Minibinder design against a Mytilus NTR domain-containing protein

The starting design was a 93-residue helical minibinder that lay with its first two helices against an NTR domain-containing protein from Mytilus. All structures and outcomes here were predicted by a model, and binding was never measured.

Target sequence (possibly one domain of the protein): MNRLTLLVNTVLLVITWIANSAHGCSCFPQHPQSQFCSADFVFYGKVLREQVKKLPGDLYDNEIVRKYTMQLLHTMKGISARVDREIVVQSTGNDGMCGMSLQVGQQYVIMGHRSGRKKMFGFCDFVKRTSSLSFEETFFLFTTGPYSYLKNCKNGCDDISDSSKGCHFSHSHEHYGATDCLSRSALCRKDKTVCKWYNGENCPSITTRPASRTTPLYRPLPNKHS

Starting binder: NDDKRVARSIITFLKIIIERDGENFKTRKKYLIAIAEELEKFGDLKDRFKEVIKKLKKDPTSPKKIKKVEKKLLKVAQSLLKKLEKDDDDDDD

The site was largely aromatic, with Phe135, Phe139, Phe142 and Tyr147 on target helices and Tyr44 and His74 on nearby strands. On binder helix 1, Asp2 and Val6 rested on Tyr147, and Ser9 hydrogen-bonded to His74 and the backbone of Phe142. Thr12 and Ile16 packed against Tyr44 and Phe142, with Thr12 also bonding to His74. Phe13 met Thr138, Phe139 and Thr143, Ile17 met Phe135, and Arg20 hydrogen-bonded to Thr138 and the backbone of Leu133. From binder helix 2, Thr27, Arg28 and Tyr31 gathered around Phe135, while Tyr31, Ala34 and Ile35 covered Phe139.

Each candidate carried one or more binder mutations and was compared with the baseline, meaning the best design up to that point.

Candidate 1. S9G scored above the starting design and became the baseline. Ser9, on helix 1, had hydrogen-bonded to the target's His74 and Phe142 backbone, whereas glycine only brushed those residues. Giving up hydrogen bonds and improving suggests that space was tight here, and that having no side chain let the helix settle more comfortably.

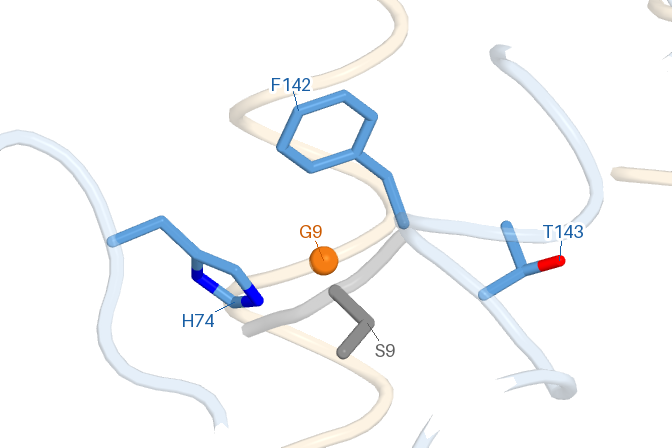
S9G beside His74, Phe142 and Thr143, with the old side chain in gray, the new residue in orange and target residues in blue. Each close-up shows one of several predicted models, with close polar atoms joined by dashes; the text follows the consensus of the predictions, so the two can differ.

Candidate 2. R5N/K30L scored below the baseline and was dropped. Position 5 on helix 1 grazed the target's His74 as either arginine or asparagine, and position 30 on helix 2 had no lasting target contact before or after. The contacts did not explain the decline, which could have come from either mutation.

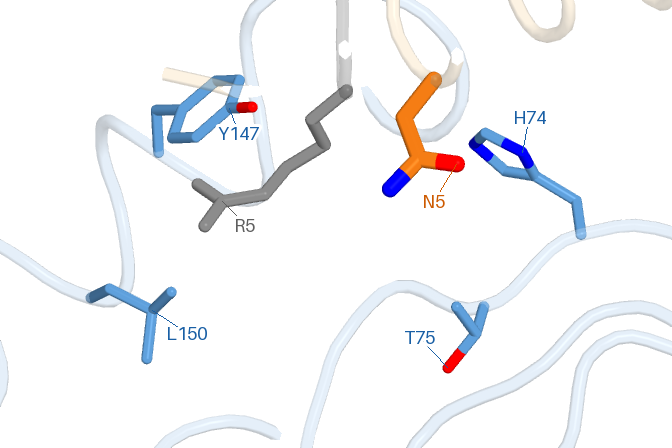
R5N with target residues His74, Thr75, Tyr147 and Leu150.

Candidate 3. R5H/I16V also came in below the baseline. His5 lost the faint contact that arginine had made with the target's His74. Ile16 had packed against Tyr44, Thr138 and Phe142; valine, one carbon smaller, kept the aromatic pair but no longer reached Thr138, and the binder shifted on the target. A less well filled hydrophobic patch was a plausible cause, though the mutations were not separated.

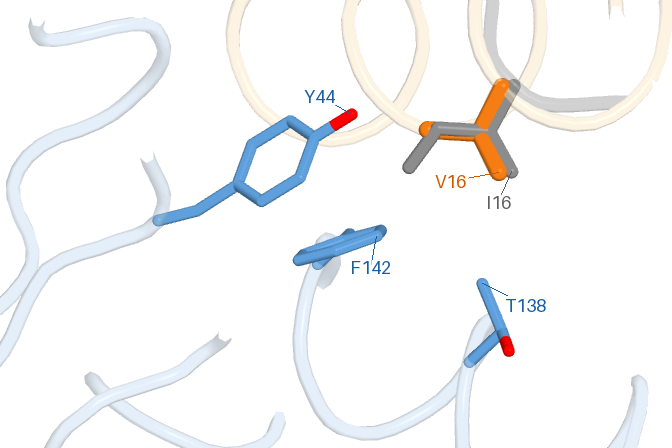
I16V with target residues Tyr44, Thr138 and Phe142.

Candidate 4. R28E scored about level with the baseline, which stayed in place. Arginine and glutamate at this helix 2 position both lay against the target's Phe135. Since reversing the charge made little difference, the contact probably depended on the nonpolar stem that the two side chains share.

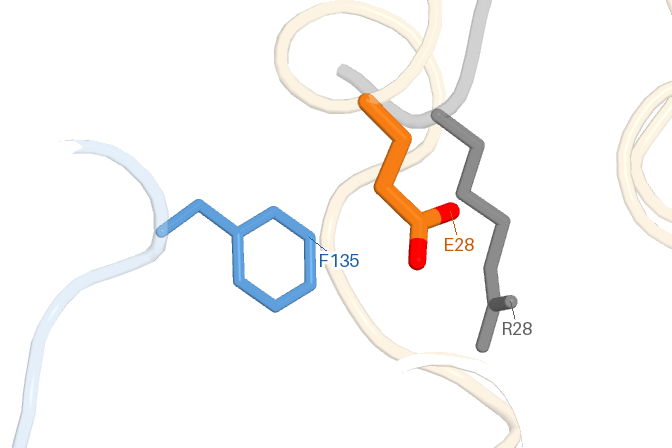
R28E next to the target's Phe135.

Candidate 5. With T27G/R28N the score was again essentially unchanged, and neither mutation was kept. Gly27 gave up threonine's contact with the target's Phe135, while Asn28 still leaned on that ring. This part of helix 2 seemed tolerant, perhaps because binder residues Ile17 and Tyr31 also covered Phe135.

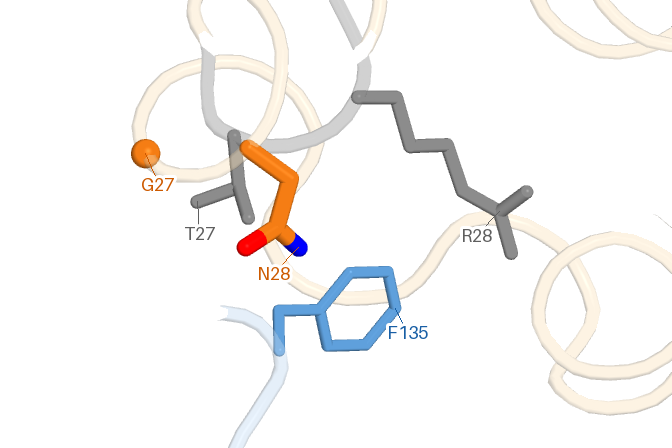
T27G and R28N around the target's Phe135.

Candidate 6. G9Q/I17L scored far below the baseline. Gly9 had sat lightly against the target's His74 and Phe142, and Ile17 had packed on Phe135, but the mutant could not be placed on the target with any confidence, so there were no new contacts to read. Glutamine may have been too large for the space at position 9, although a contribution from Leu17 could not be excluded.

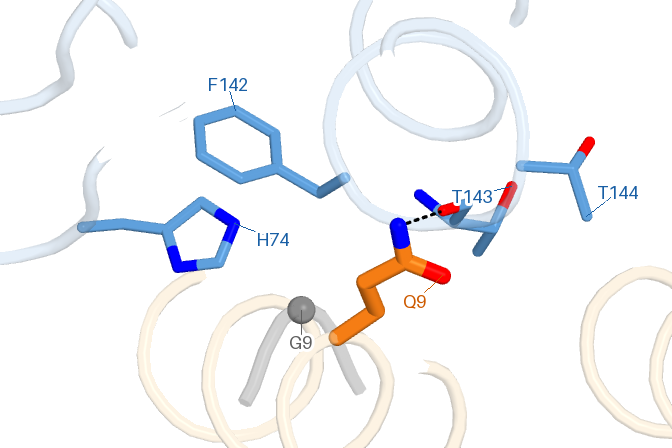
G9Q with target residues His74, Phe142, Thr143 and Thr144.

Candidate 7. I10T/Y31F scored above the baseline, and both mutations were carried forward. Ile10 on helix 1 had only skimmed the target's Phe142 and Thr143; Thr10 packed on Thr143 and formed a backbone-to-backbone hydrogen bond with Phe142. Phe31 kept tyrosine's contacts with Phe135, Glu136 and Phe139, so the hydroxyl appeared dispensable. Elsewhere, binder Val6 reached Thr143 and Phe13 added Phe135 and Phe142, while Ile16 lost Thr138. The smaller residue at position 10 may have let helix 1 draw closer, but the gain belonged to the pair.

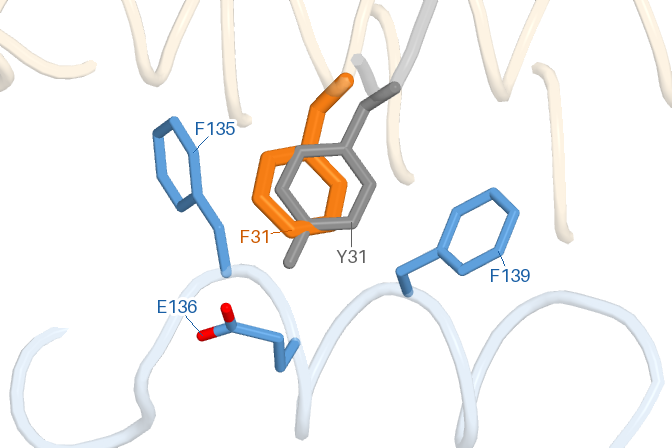
Y31F with target residues Phe135, Glu136 and Phe139.

Candidate 8. E38D fell below the baseline. Glu38 on helix 2 had rested on the target's Phe139, and the shorter aspartate found no steady partner. Binder Val6 and Thr10 came off Thr143, and Arg20 traded packing on Phe135 for a hydrogen bond to Thr138, while Thr27 and Arg28 picked up Phe135. Aspartate is less suited to a helix than glutamate, so it may have disturbed how the binder sat as well as shortening the reach.

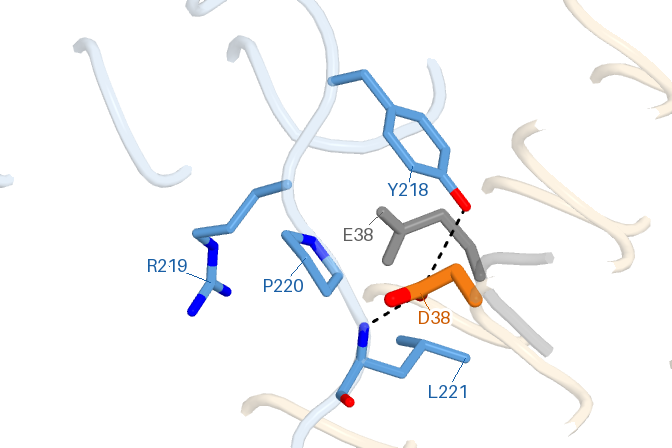
E38D with target residues Tyr218, Arg219, Pro220 and Leu221, the old binder overlaid on the new pose.

Candidate 9. D90R put the score far below the baseline. Position 90, in the acidic end of helix 4, had no steady target contact as either residue. The only other difference was that binder Ile35 took over from Ala34 against the target's Phe139. The contacts did not account for so large a drop.

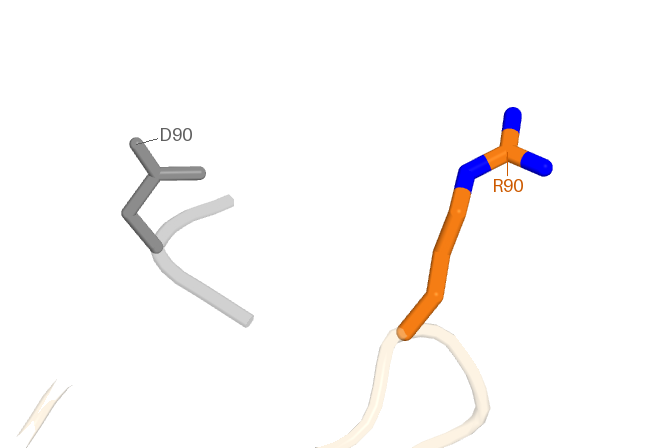
D90R, with the old binder overlaid on the new pose and no target residue near enough to draw.

Candidate 10. F31A/E38D scored below the baseline. Phe31 had spanned the target's Phe135, Glu136 and Phe139, but alanine held only Phe135, and Asp38 lay against Leu221 instead of Phe139. The binder moved: Val6 and Thr10 left Thr143, Phe13 left Phe142, Asp2 met His225, and Ile16 and Arg20 engaged Thr138. Removing the ring plausibly weakened the packing, but E38D had already lowered the score alone, so the cost of Ala31 was uncertain.

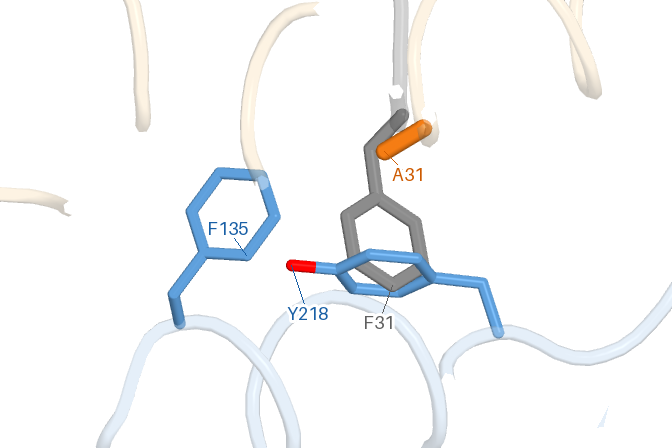
F31A with target residues Phe135 and Tyr218, the old binder overlaid on the new pose.

Candidate 11. R5K/E38Q roughly matched the baseline and was not adopted. Arg5 had brushed the target's His74, Thr75 and Met76, and Lys5 brushed only His74. Gln38 lost the Phe139 contact with no evident penalty. That suggested aspartate's problem at position 38 had been its short side chain or poor fit in a helix, more than the missing contact itself.

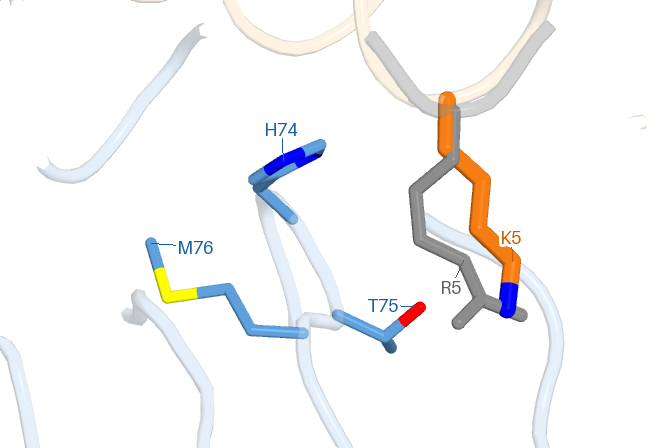
R5K with target residues His74, Thr75 and Met76.

Candidate 12. G9L scored far below the baseline. Where glycine had just touched the target's His74 and Phe142, leucine left the binder without a reliable predicted position. This time the mutation stood alone. With serine behind glycine, and both the glutamine and leucine candidates failing to dock confidently, the simplest reading was that position 9 had almost no room, whether the side chain was polar or hydrophobic.

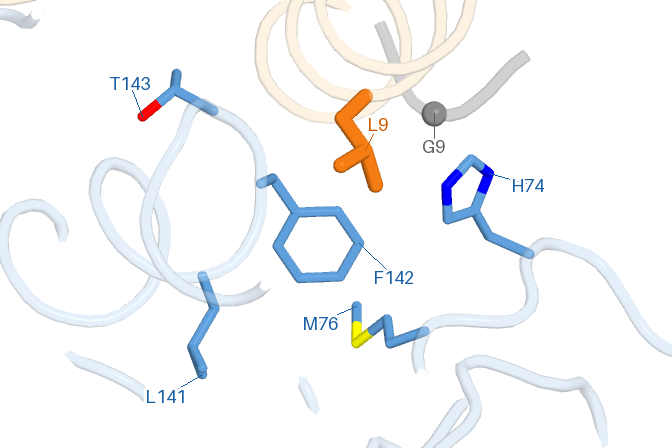
G9L with target residues His74, Met76, Leu141, Phe142 and Thr143.

Candidate 13. R28E/A34E scored above the baseline and replaced it. Arg28 had no steady contact in the outgoing baseline, whereas Glu28 packed on the target's Phe135; Glu34 lay on Phe139, as alanine had. On helix 1, Thr12 gained His74, Phe13 gained Thr143 and Ile16 regained Thr138, while Val6 and Thr10 left Thr143 and Phe13 left Phe142. Glutamate can lay its stem across a ring while keeping its charge in water, which may have suited both positions. R28E alone had been neutral, but on an earlier baseline, so Glu34 could not be given sole credit.

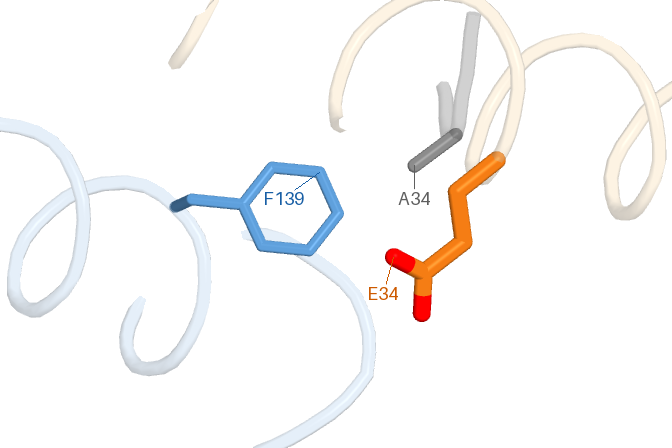
A34E beside the target's Phe139, the old binder overlaid on the new pose.

Candidate 14. I16L/E38D landed far below the baseline. Leu16 kept the target's Phe142 but exchanged Tyr44 and Thr138 for Thr130. Glu38 had no steady partner by this stage, and Asp38 touched Pro220. The binder shifted, with its Phe13 and Ile35 both losing Thr143. Aspartate had been unfavorable before, and the altered packing at position 16 probably added to the damage.

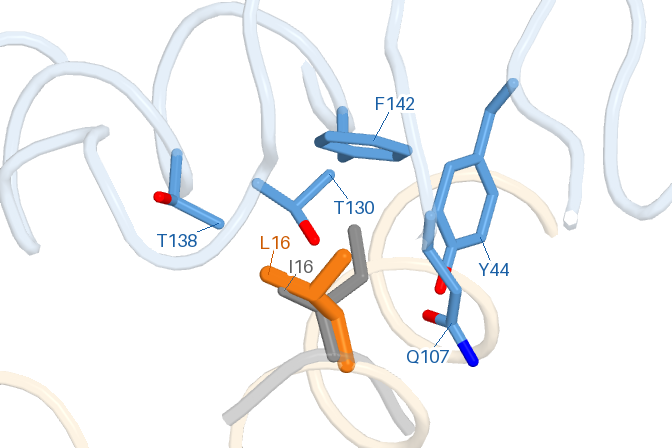
I16L with target residues Tyr44, Gln107, Thr130, Thr138 and Phe142, the old binder overlaid on the new pose.

Candidate 15. I16L alone also scored far below the baseline. Leucine again lay against the target's Thr130 and Phe142, away from Tyr44 and Thr138, and binder Arg20 lost its hydrogen bonds to Thr138 and the Leu133 backbone. Leucine is the same size as isoleucine but branches one carbon farther out, so shape seemed to matter more than hydrophobicity. Together with the valine candidate, this suggested that the site favored both the branching and the length of isoleucine.

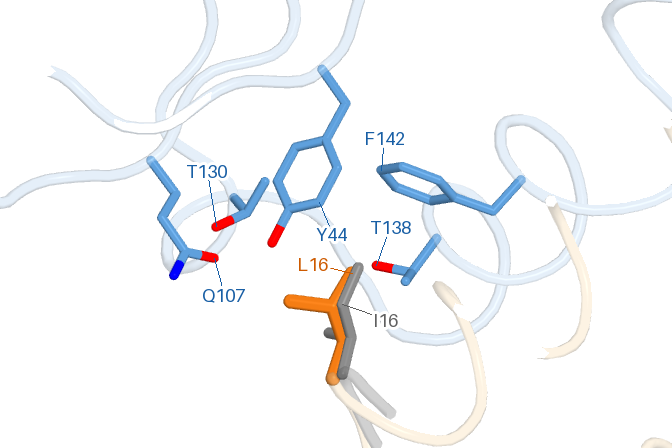
I16L with target residues Tyr44, Gln107, Thr130, Thr138 and Phe142.

Candidate 16. R5W/E34V scored far below the baseline. Arg5 had only grazed the target's His74, Met76 and Tyr147, while tryptophan packed against Met76, Pro146, Tyr147 and Leu150. Val34 lost the contact with Phe139. The binder changed position: Asp2 hydrogen-bonded to Tyr147, Arg20 moved from Thr138 to Ser131, Phe31 lost Glu136 and Ile35 lost Thr143. The new packing at the edge may have come at the expense of the center, though either mutation could have been responsible.

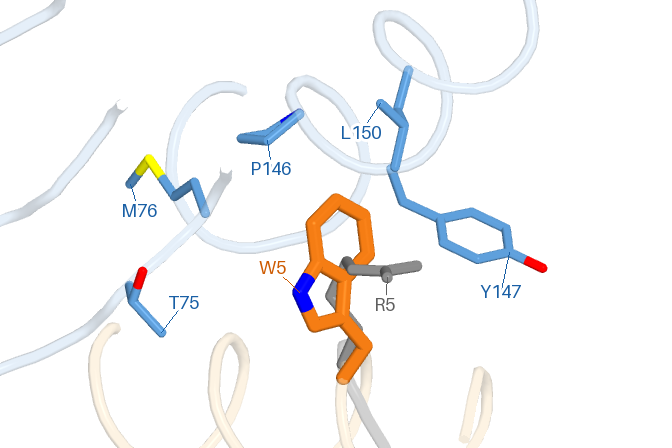
R5W with target residues Thr75, Met76, Pro146, Tyr147 and Leu150.

The best design overall was candidate 13, carrying S9G/I10T/R28E/Y31F/A34E. It scored far above the starting design, and its interface was predicted with confidence.

Final binder: NDDKRVARGTITFLKIIIERDGENFKTEKKFLIEIAEELEKFGDLKDRFKEVIKKLKKDPTSPKKIKKVEKKLLKVAQSLLKKLEKDDDDDDD

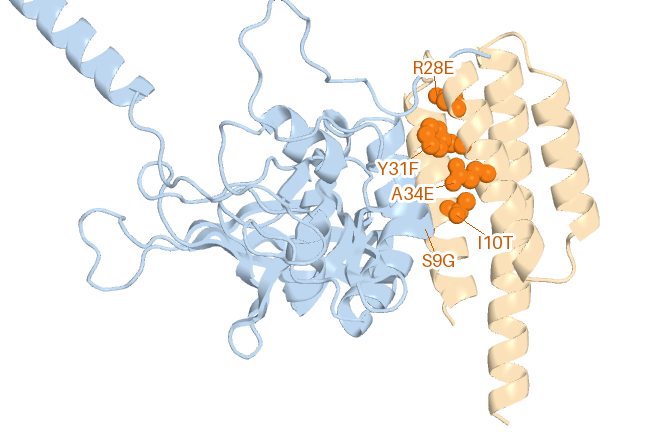
The final complex, with the target in pale blue, the binder in pale orange and side chains that differ from the start as orange spheres.

The predictions favored a binder that covered the target's aromatic surface with closely fitting side chains. On helix 1, Thr12 and Ile16 packed against Tyr44 and Phe142, Phe13 spanned Phe135, Thr138, Phe139 and Thr143, and Ile17 met Phe135. Arg20 supplied hydrogen bonds to Thr138 and the backbones of Thr130 and Leu133. On helix 2, Phe31 lay across Phe135, Glu136 and Phe139, with Ile35 on Phe139 and Thr143. Positions 12, 13, 20 and 35 were never varied, so their roles rested on contacts alone.

The clearest preferences were for glycine at position 9 and isoleucine at position 16. Thr10 with Phe31, and Glu28 with Glu34, were favored as pairs, although position 28 also accepted other polar residues. Candidates that kept a long, basic residue at position 5 and glutamate or glutamine at position 38 held their ground. The predictions argued against bulk at position 9, leucine at 16, aspartate at 38 and, for reasons the interface did not reveal, arginine at 90. New contacts at the rim did not help when the central packing slipped.